An arginine on a helix marked the binding site on this bleomycin resistance protein from Rhodospirillales. Around it lay strands and loops offering a mixture of hydrophobic and charged side chains. The binder was a 121-residue nanobody. Nothing was tested at the bench, so all structures and binding outcomes here are computed predictions.

Target sequence: MARILSLRAELPSPDLDLSLPFYERLGFQVEGRHGDGFALLEREGWILHLWRTDDPALCRASSVYLQVDDVDGFHAAALAAGVKPFRGPPADRSWGMREVYYLDPAGCLLKVGQDADEDATDRD

Starting nanobody: EVQLVESGGGLVQPGGSLRLSCAASGSISNVVAMAWYRQAPGKGRELVAGIMFGDALHYADSVKGRFTISRDNAKNTLYLQMNSLRPEDTAVYYCAFDFDDEDRERIKTYWGQGTLVTVSS

Here is the predicted structure of the unmutated complex.
Amino acid sequence: MARILSLRAELPSPDLDLSLPFYERLGFQVEGRHGDGFALLEREGWILHLWRTDDPALCRASSVYLQVDDVDGFHAAALAAGVKPFRGPPADRSWGMREVYYLDPAGCLLKVGQDADEDATDRD
Amino acid sequence: EVQLVESGGGLVQPGGSLRLSCAASGSISNVVAMAWYRQAPGKGRELVAGIMFGDALHYADSVKGRFTISRDNAKNTLYLQMNSLRPEDTAVYYCAFDFDDEDRERIKTYWGQGTLVTVSS
């Protein structure tokens, strides 16, 4: 049986020079770039692709979820790098996660979250 | 919600200048980004310049050094100053405001009706 070896997010951008600095401020490294059409970003072994599109609606409709071990620490580091959260600082949500959101310059939504403490104790 | 009306387009000779305006009616307190796009006949819509989330300025390579995006918050107006115009800049120019749609967890984009810029000798 074939094994899945990785899963990668692919996010659109109308201009890679618009989007790349945002992810670099969040600690991603640019590991490859093909002209103005494609870029490969990496953080902690996780791969994110950016791809060029003329369709801005795809950018506004796109999202990725980053599950992290410390959402408040992620937020503090983002602020120190000049990246402001979208819709306010980390907060507990009714669905059991503590989350903070970011809007990249293309309009893609980054959701960053961890299990809330009471949900963590209820998981088993 | 928000309605956007572009103005300032027209016919201009190569090397000329135009200033586009985009007036927003309604509240812009939830607007998170503002941009100018253009669409030439038979082509896709391309991003020209933007004031992106966090007030980051962006320009397409084809317009850097010639176009300047700015806004006047007191008048709810976005501007595009276009200098050293070329025939390749001929297009319908659209402003777009990205609005935080809290109910949908998505960004909602409002578009103007467009203003035609023709650069012709």

Residues are numbered sequentially along each chain, not by an antibody scheme. At the start, that arginine, target R60, met the nanobody's Y37, D98 and I107. The CDR2 loop lay against target D15, L18, L103 and P105, while acidic CDR3 residues paired with target R87 and K111. Each variant was compared with the parent sequence, meaning the best design up to that point, and only improvements were carried forward.

## Variant 1: G54→Y, I107→E

With G54→Y in CDR2 and I107→E in CDR3, the nanobody was expected to be a much weaker binder. No reliable pose emerged. G54 had made no steady contact, but I107 had rested on target R60, F86 and L103. A carboxylate beside the latter two hydrophobic residues was probably costly, although the bulky tyrosine could also have been responsible.

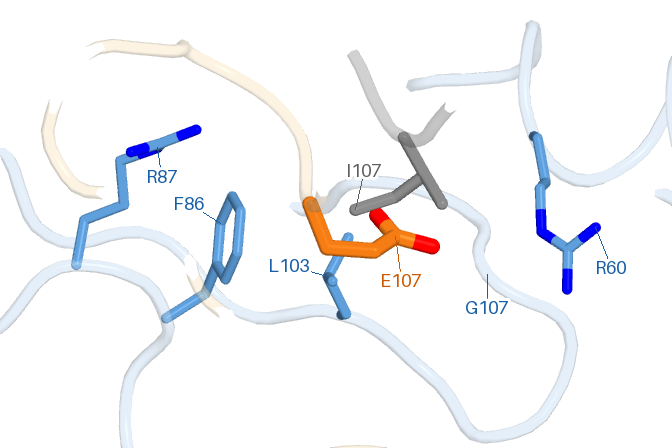
I107→E near target R60, F86 and L103, with the old side chain gray, the new one orange and target residues blue. Here and below, any dashes link polar atoms that lie close in one sampled model; the text follows the consensus of the predictions, so the two can differ.

## Variant 2: H58→K

The CDR2 edit H58→K made binding less likely, by the model, and left the pose uncertain. H58 had hydrogen-bonded to target D15 and lain against D15 and L18. Lysine might seem a natural partner for aspartate, but its flexible chain may have been a poor substitute for a compact ring that could both pack and bond.

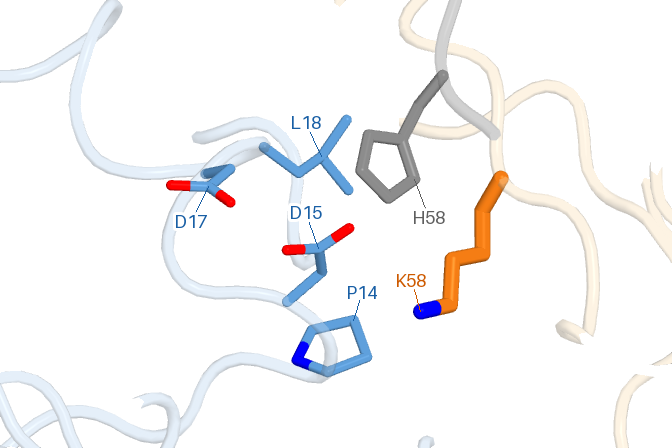
H58→K beside target P14, D15, D17 and L18.

## Variant 3: Y59→I, D98→N

Combining Y59→I in CDR2 with D98→N in CDR3 gave a much weaker predicted binder, which could not be placed with confidence. Y59 had only grazed target D15, whereas D98 had formed a salt bridge with target R60. Removing that charge was the more obvious suspect, but the edits were not tested separately.

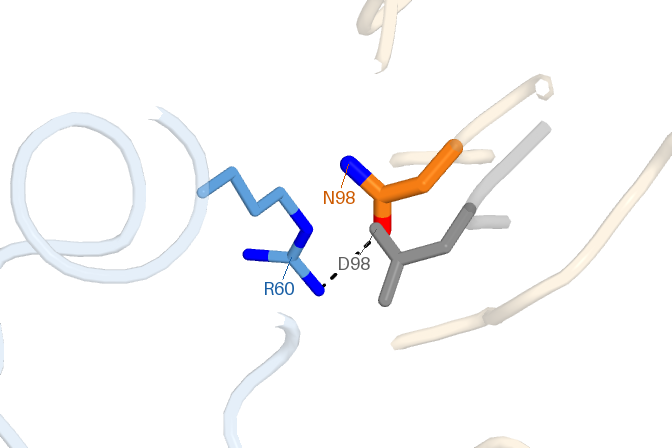
D98→N beside target R60.

## Variant 4: M52→W, F53→Y, H58→K

The CDR2 edits M52→W, F53→Y and H58→K together left the nanobody far less likely to bind, by the model. M52 had touched target L18 and P105, and F53 had touched target P85, F86 and L103. Larger side chains may have crowded this hydrophobic surface. With no dependable pose, and H58→K already unfavorable alone, their share of the loss was unclear.

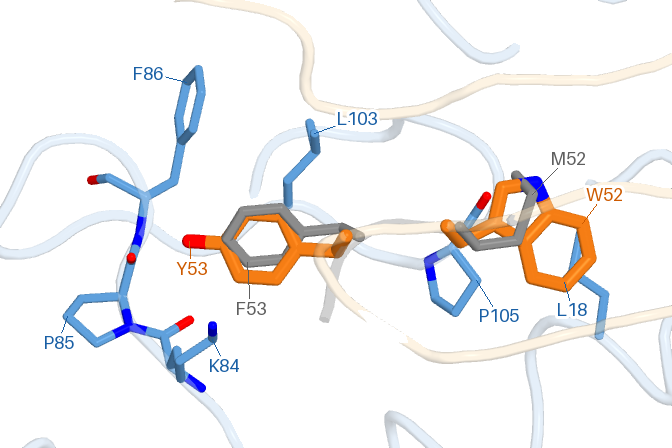
M52→W and F53→Y near target L18, F86, L103 and P105, with the variant laid onto the earlier design's pose.

## Variant 5: G54→Q, R106→K, I107→L

A variant carrying G54→Q in CDR2, with R106→K and I107→L in CDR3, was expected to be a much stronger binder. It became the parent sequence.

Where glycine had offered no steady contact, Q54 leaned on target F22 and hydrogen-bonded to the backbone of target K84 and L103. Glutamine suits such a site because its amide reaches backbone groups without bringing a charge. The neighboring F53 left target P85 and F86 for R60 and P105, forming a backbone hydrogen bond with the proline, while M52 lost touch with P105.

In CDR3, K106 only brushed target R87, as the arginine had. L107 stayed on target F86 and L103 but left R60. The contacts pointed toward Q54, though this variant could not separate the edits.

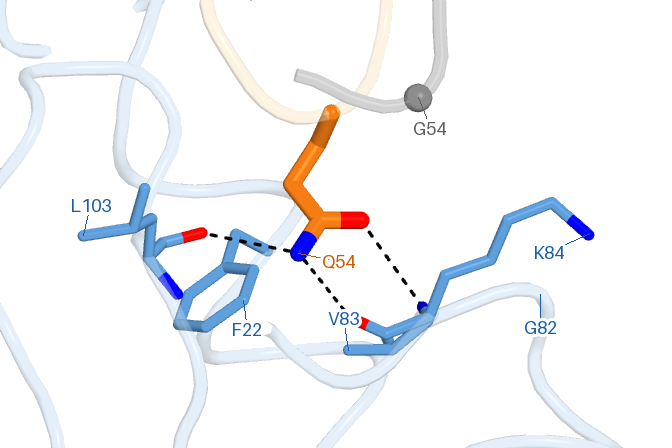
G54→Q among target F22, K84 and L103.

## Variant 6: Q54→Y

Q54→Y alone made binding much less likely, by the model, and no convincing pose remained. Tyrosine's rigid ring probably could not fit beside target F22 while reproducing the amide's bonds to the backbone of K84 and L103. This suggested that tyrosine had also contributed to the loss in variant 1.

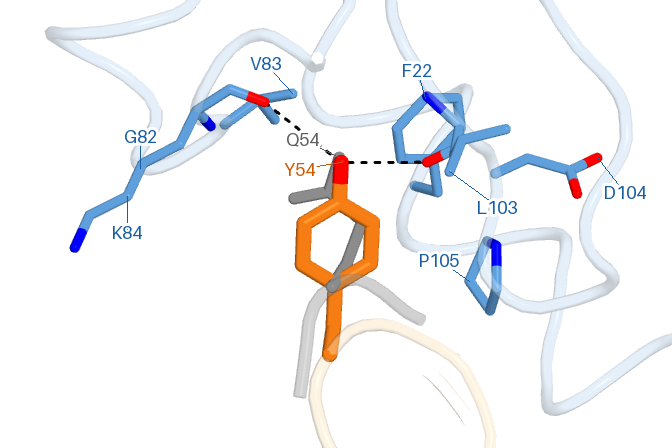
Q54→Y near target F22, K84 and L103.

## Variant 7: H58→L

After H58→L, a weaker binder was expected. Leucine could not hydrogen-bond to target D15 and made only glancing contact with D15 and L18. Elsewhere, the nanobody's Q54 gained contact with target P105, but its E105 lost the salt bridge to target K111. Neither positive charge nor hydrophobicity had replaced histidine, suggesting that its shape and polarity mattered together.

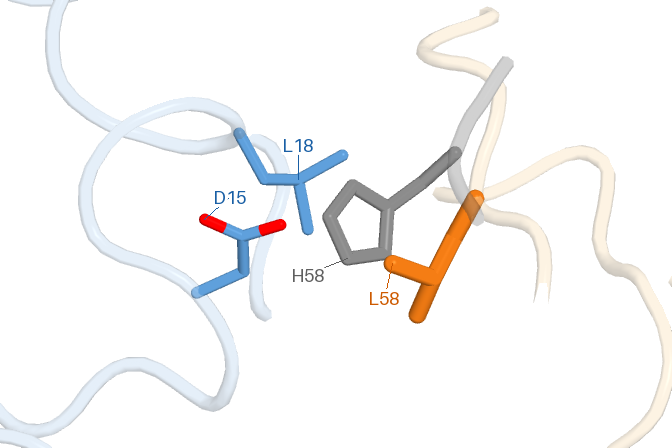
H58→L beside target D15 and L18.

## Variant 8: R104→L

The model judged the CDR3 edit R104→L far less likely to bind and found no trustworthy pose. R104 had hydrogen-bonded to target R87 through its backbone, which leucine could in principle also do, so the contacts did not explain the loss. A positive side chain may have helped organize this acidic loop.

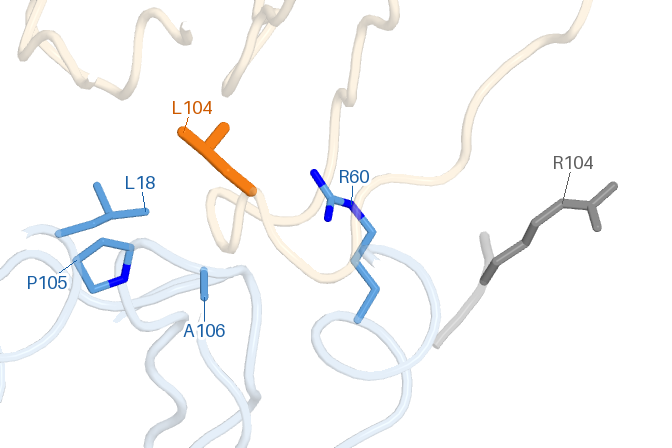
R104→L with target L18, R60, P105 and A106, the variant laid onto the earlier design's pose.

## Variant 9: R104→K, K106→R

Pairing R104→K with K106→R produced a stronger predicted binder, and both edits passed into the parent sequence. K104 kept the positive charge and the backbone bond to target R87. R106 hydrogen-bonded to the backbone of target R60 and S62, lay against A61 and L109, and bonded through its own backbone to R87. The nanobody's T109 also settled against target R60.

Arginine's broad guanidinium group is well suited to binding backbone carbonyls. Yet the same residue had scarcely touched the target in the starting design, so its new role apparently depended on the edits around it.

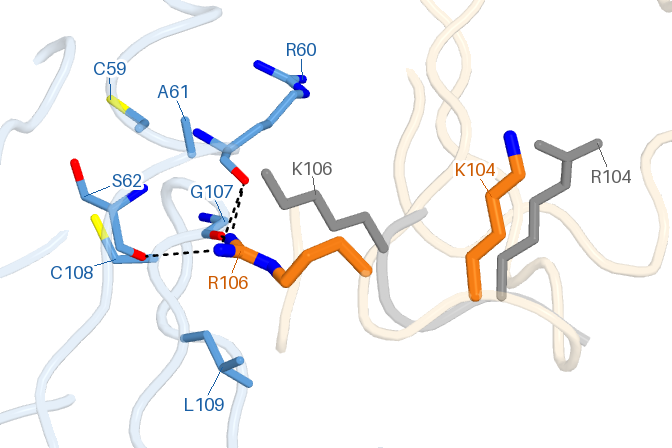
K106→R and R104→K, with target R60, A61, S62 and L109.

## Variant 10: F53→K, Q54→W, R106→S

Introducing F53→K, Q54→W and R106→S was expected to give a far weaker binder. The pose could not be established. F53 had by then covered target L103, P105, A106 and G107, a surface ill suited to a charge. Tryptophan lacked the slim amide of Q54, and serine lacked the reach of R106. Any of these could have caused the loss.

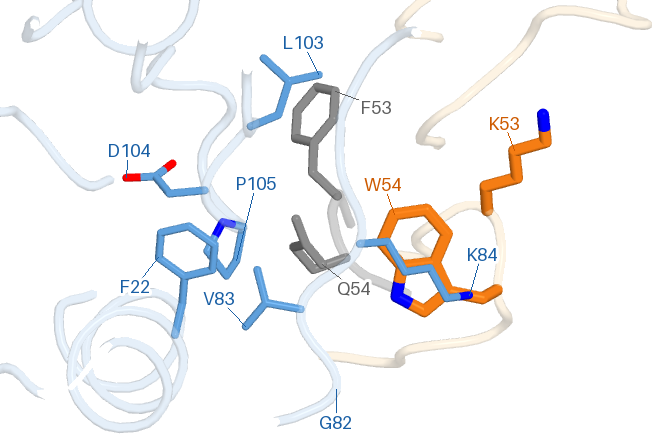
Q54→W and F53→K near target F22, K84, L103 and P105, with the variant laid onto the earlier design's pose.

## Variant 11: R106→W, T109→I

The CDR3 edits R106→W and T109→I lowered the modelled likelihood of binding. Both new side chains merely skimmed target R60, and the bonds that R106 had made were gone. The nanobody's D98 and D100 also lost their packing against target R60 and R87, respectively. Added hydrophobic bulk apparently could not stand in for well-placed polar groups.

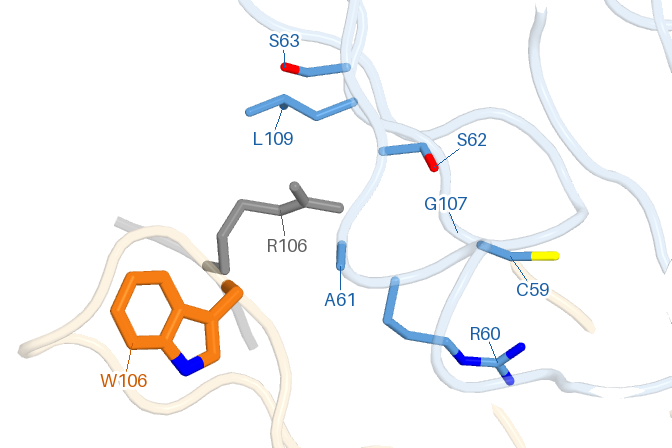
R106→W near target R60, A61, S62 and L109.

## Variant 12: L107→P

With L107→P, the nanobody was expected to be a stronger binder, and this became the parent sequence. Proline kept leucine's contacts with target F86 and L103. Nearby, the nanobody's E105 gained packing on target L109 and its R106 on target R60, while D100 lost packing, and E105 a backbone bond, with target R87. Since position 107 kept the same partners, the gain may have come from proline restraining CDR3 in a favorable shape.

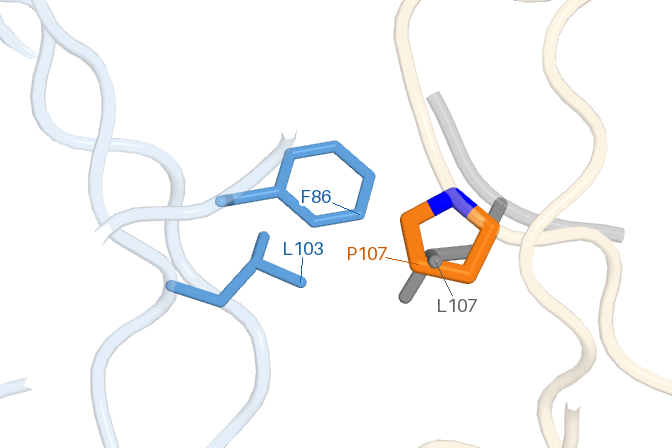
L107→P against target F86 and L103.

## Variant 13: F53→W

F53→W was much less likely to bind, by the model. Tryptophan still touched target L103 and P105 and reached F86, but it lost A106, G107 and the backbone hydrogen bond to P105. The larger ring probably pushed the CDR2 backbone out of bonding position.

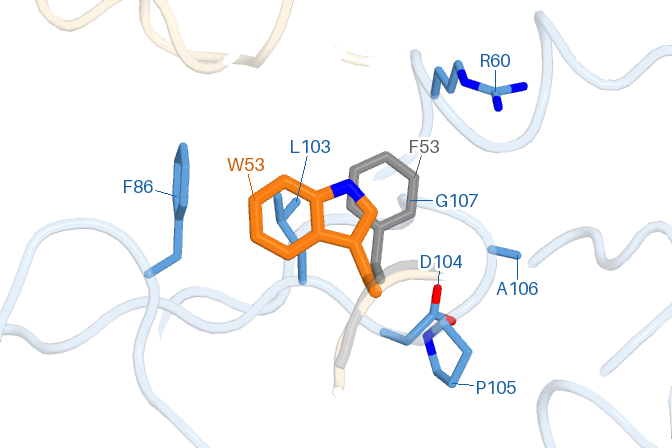
F53→W near target F86, L103, P105, A106 and G107.

## Variant 14: R106→E

Reversing a charge with R106→E gave a far weaker predicted binder. R106 had been bonding to the backbone of target R60, A61 and S62, whereas glutamate, which cannot donate hydrogen bonds to carbonyls, only brushed R60 and R87. The nanobody's F53 gained contact with target R60, but Y37 lost its hydrogen bond and D98 its packing there. Framework R45 also lost a backbone bond to target D54. Nearby arginines evidently did not make this a good place for an acid.

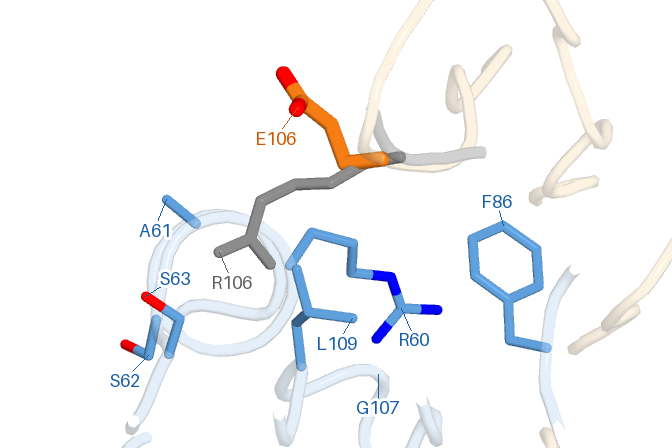
R106→E near target R60, A61, S62 and L109.

## Variant 15: Q54→D, T109→Q

Together, Q54→D and T109→Q made binding far less likely, by the model. The shorter aspartate touched target K84 but lost F22 and the bonds to the target backbone. Q109 still lay against target R60, without the hydrogen bond that threonine had been making. The nanobody's M52 left target L18, its F53 exchanged target L103 for K84, and its R45 lost the bond to target D54. Both edits removed hydrogen bonds, so neither could be blamed alone.

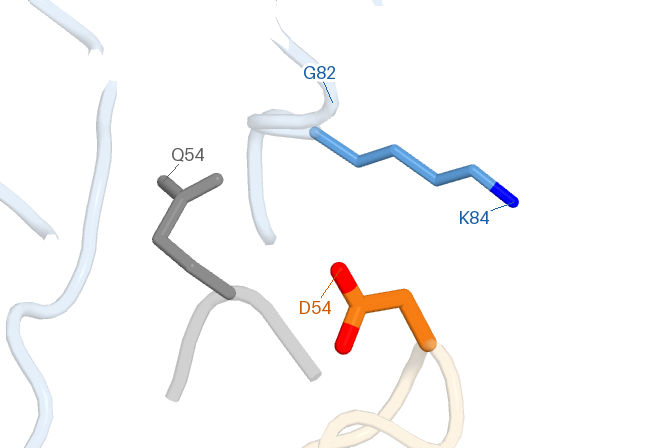
Q54→D near target G82 and K84, with the old binder laid onto the new pose.

## Variant 16: D55→N

The CDR2 edit D55→N left predicted binding about the same and was not retained. The salt bridge to target K84 disappeared, and asparagine found no steady partner. That ion pair probably contributed little, as is common when water competes for both charges.

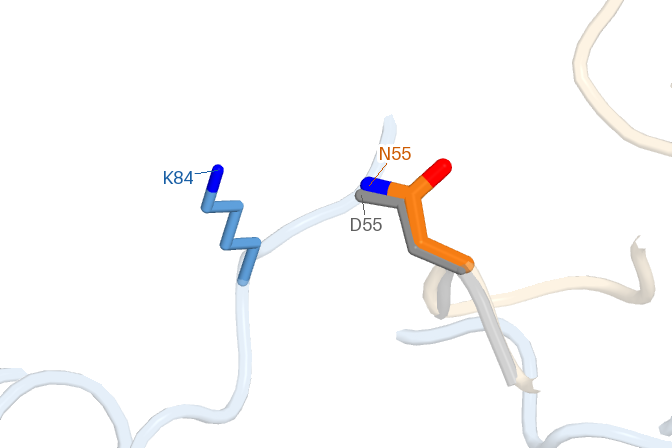
D55→N beside target K84.

## Variant 17: F53→L

With F53→L, the nanobody was about as likely to bind as before, by the model, and the parent sequence stood. Leucine gave up target A106 and G107 but kept L103, P105 and the backbone bond to P105, which Q54 now also touched. Considered alongside tryptophan, this suggested that a hydrophobic side chain of moderate size mattered more than an aromatic ring.

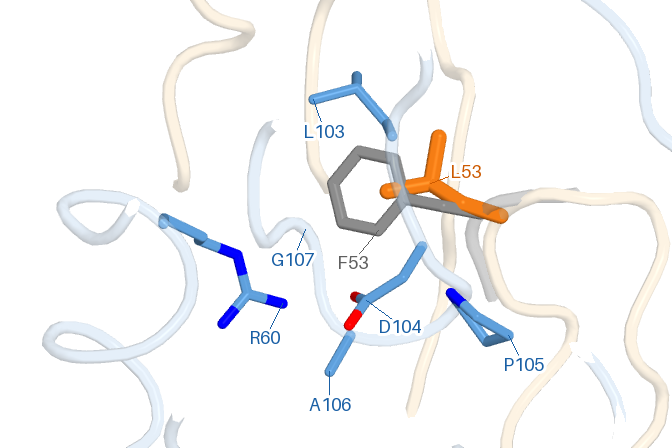
F53→L near target L103, P105, A106 and G107.

## The resulting design

The best design was variant 12: EVQLVESGGGLVQPGGSLRLSCAASGSISNVVAMAWYRQAPGKGRELVAGIMFQDALHYADSVKGRFTISRDNAKNTLYLQMNSLRPEDTAVYYCAFDFDDEDKERPKTYWGQGTLVTVSS

It differed from the start by G54→Q, R104→K and I107→P, with position 106 back at arginine. It had a confidently modelled interface and was expected to be a much stronger binder than the starting nanobody.

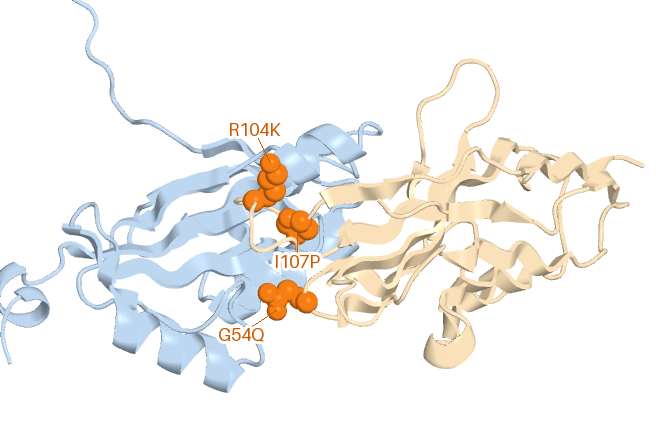
The final complex, with the target pale blue, the binder pale orange and side chains that differ from the start as orange spheres.

## What the target wanted

In CDR2, the predictions favored a medium-sized hydrophobic residue, phenylalanine or leucine, at 53 against target L103 and P105. They favored glutamine at 54 to reach the backbone of target K84 and L103, and histidine at 58 beside target D15 and L18. The charge at 55 appeared dispensable.

In CDR3, they favored a positive residue at 104, arginine at 106 for the target backbone from R60 to S62, and proline at 107 on target F86 and L103. The nanobody's Y37, D98 and T109 surrounded target R60, while its D100 and E105 paired with target R87 and K111, although none of these was tested alone.

The choices to avoid, by the model, were tryptophan at 53, bulky aromatics at 54, lysine or leucine at 58, leucine at 104 and glutamate at 106. Overall, the predictions favored snug hydrophobic packing and side chains able to bond with the target's backbone over added bulk or simple charge matching.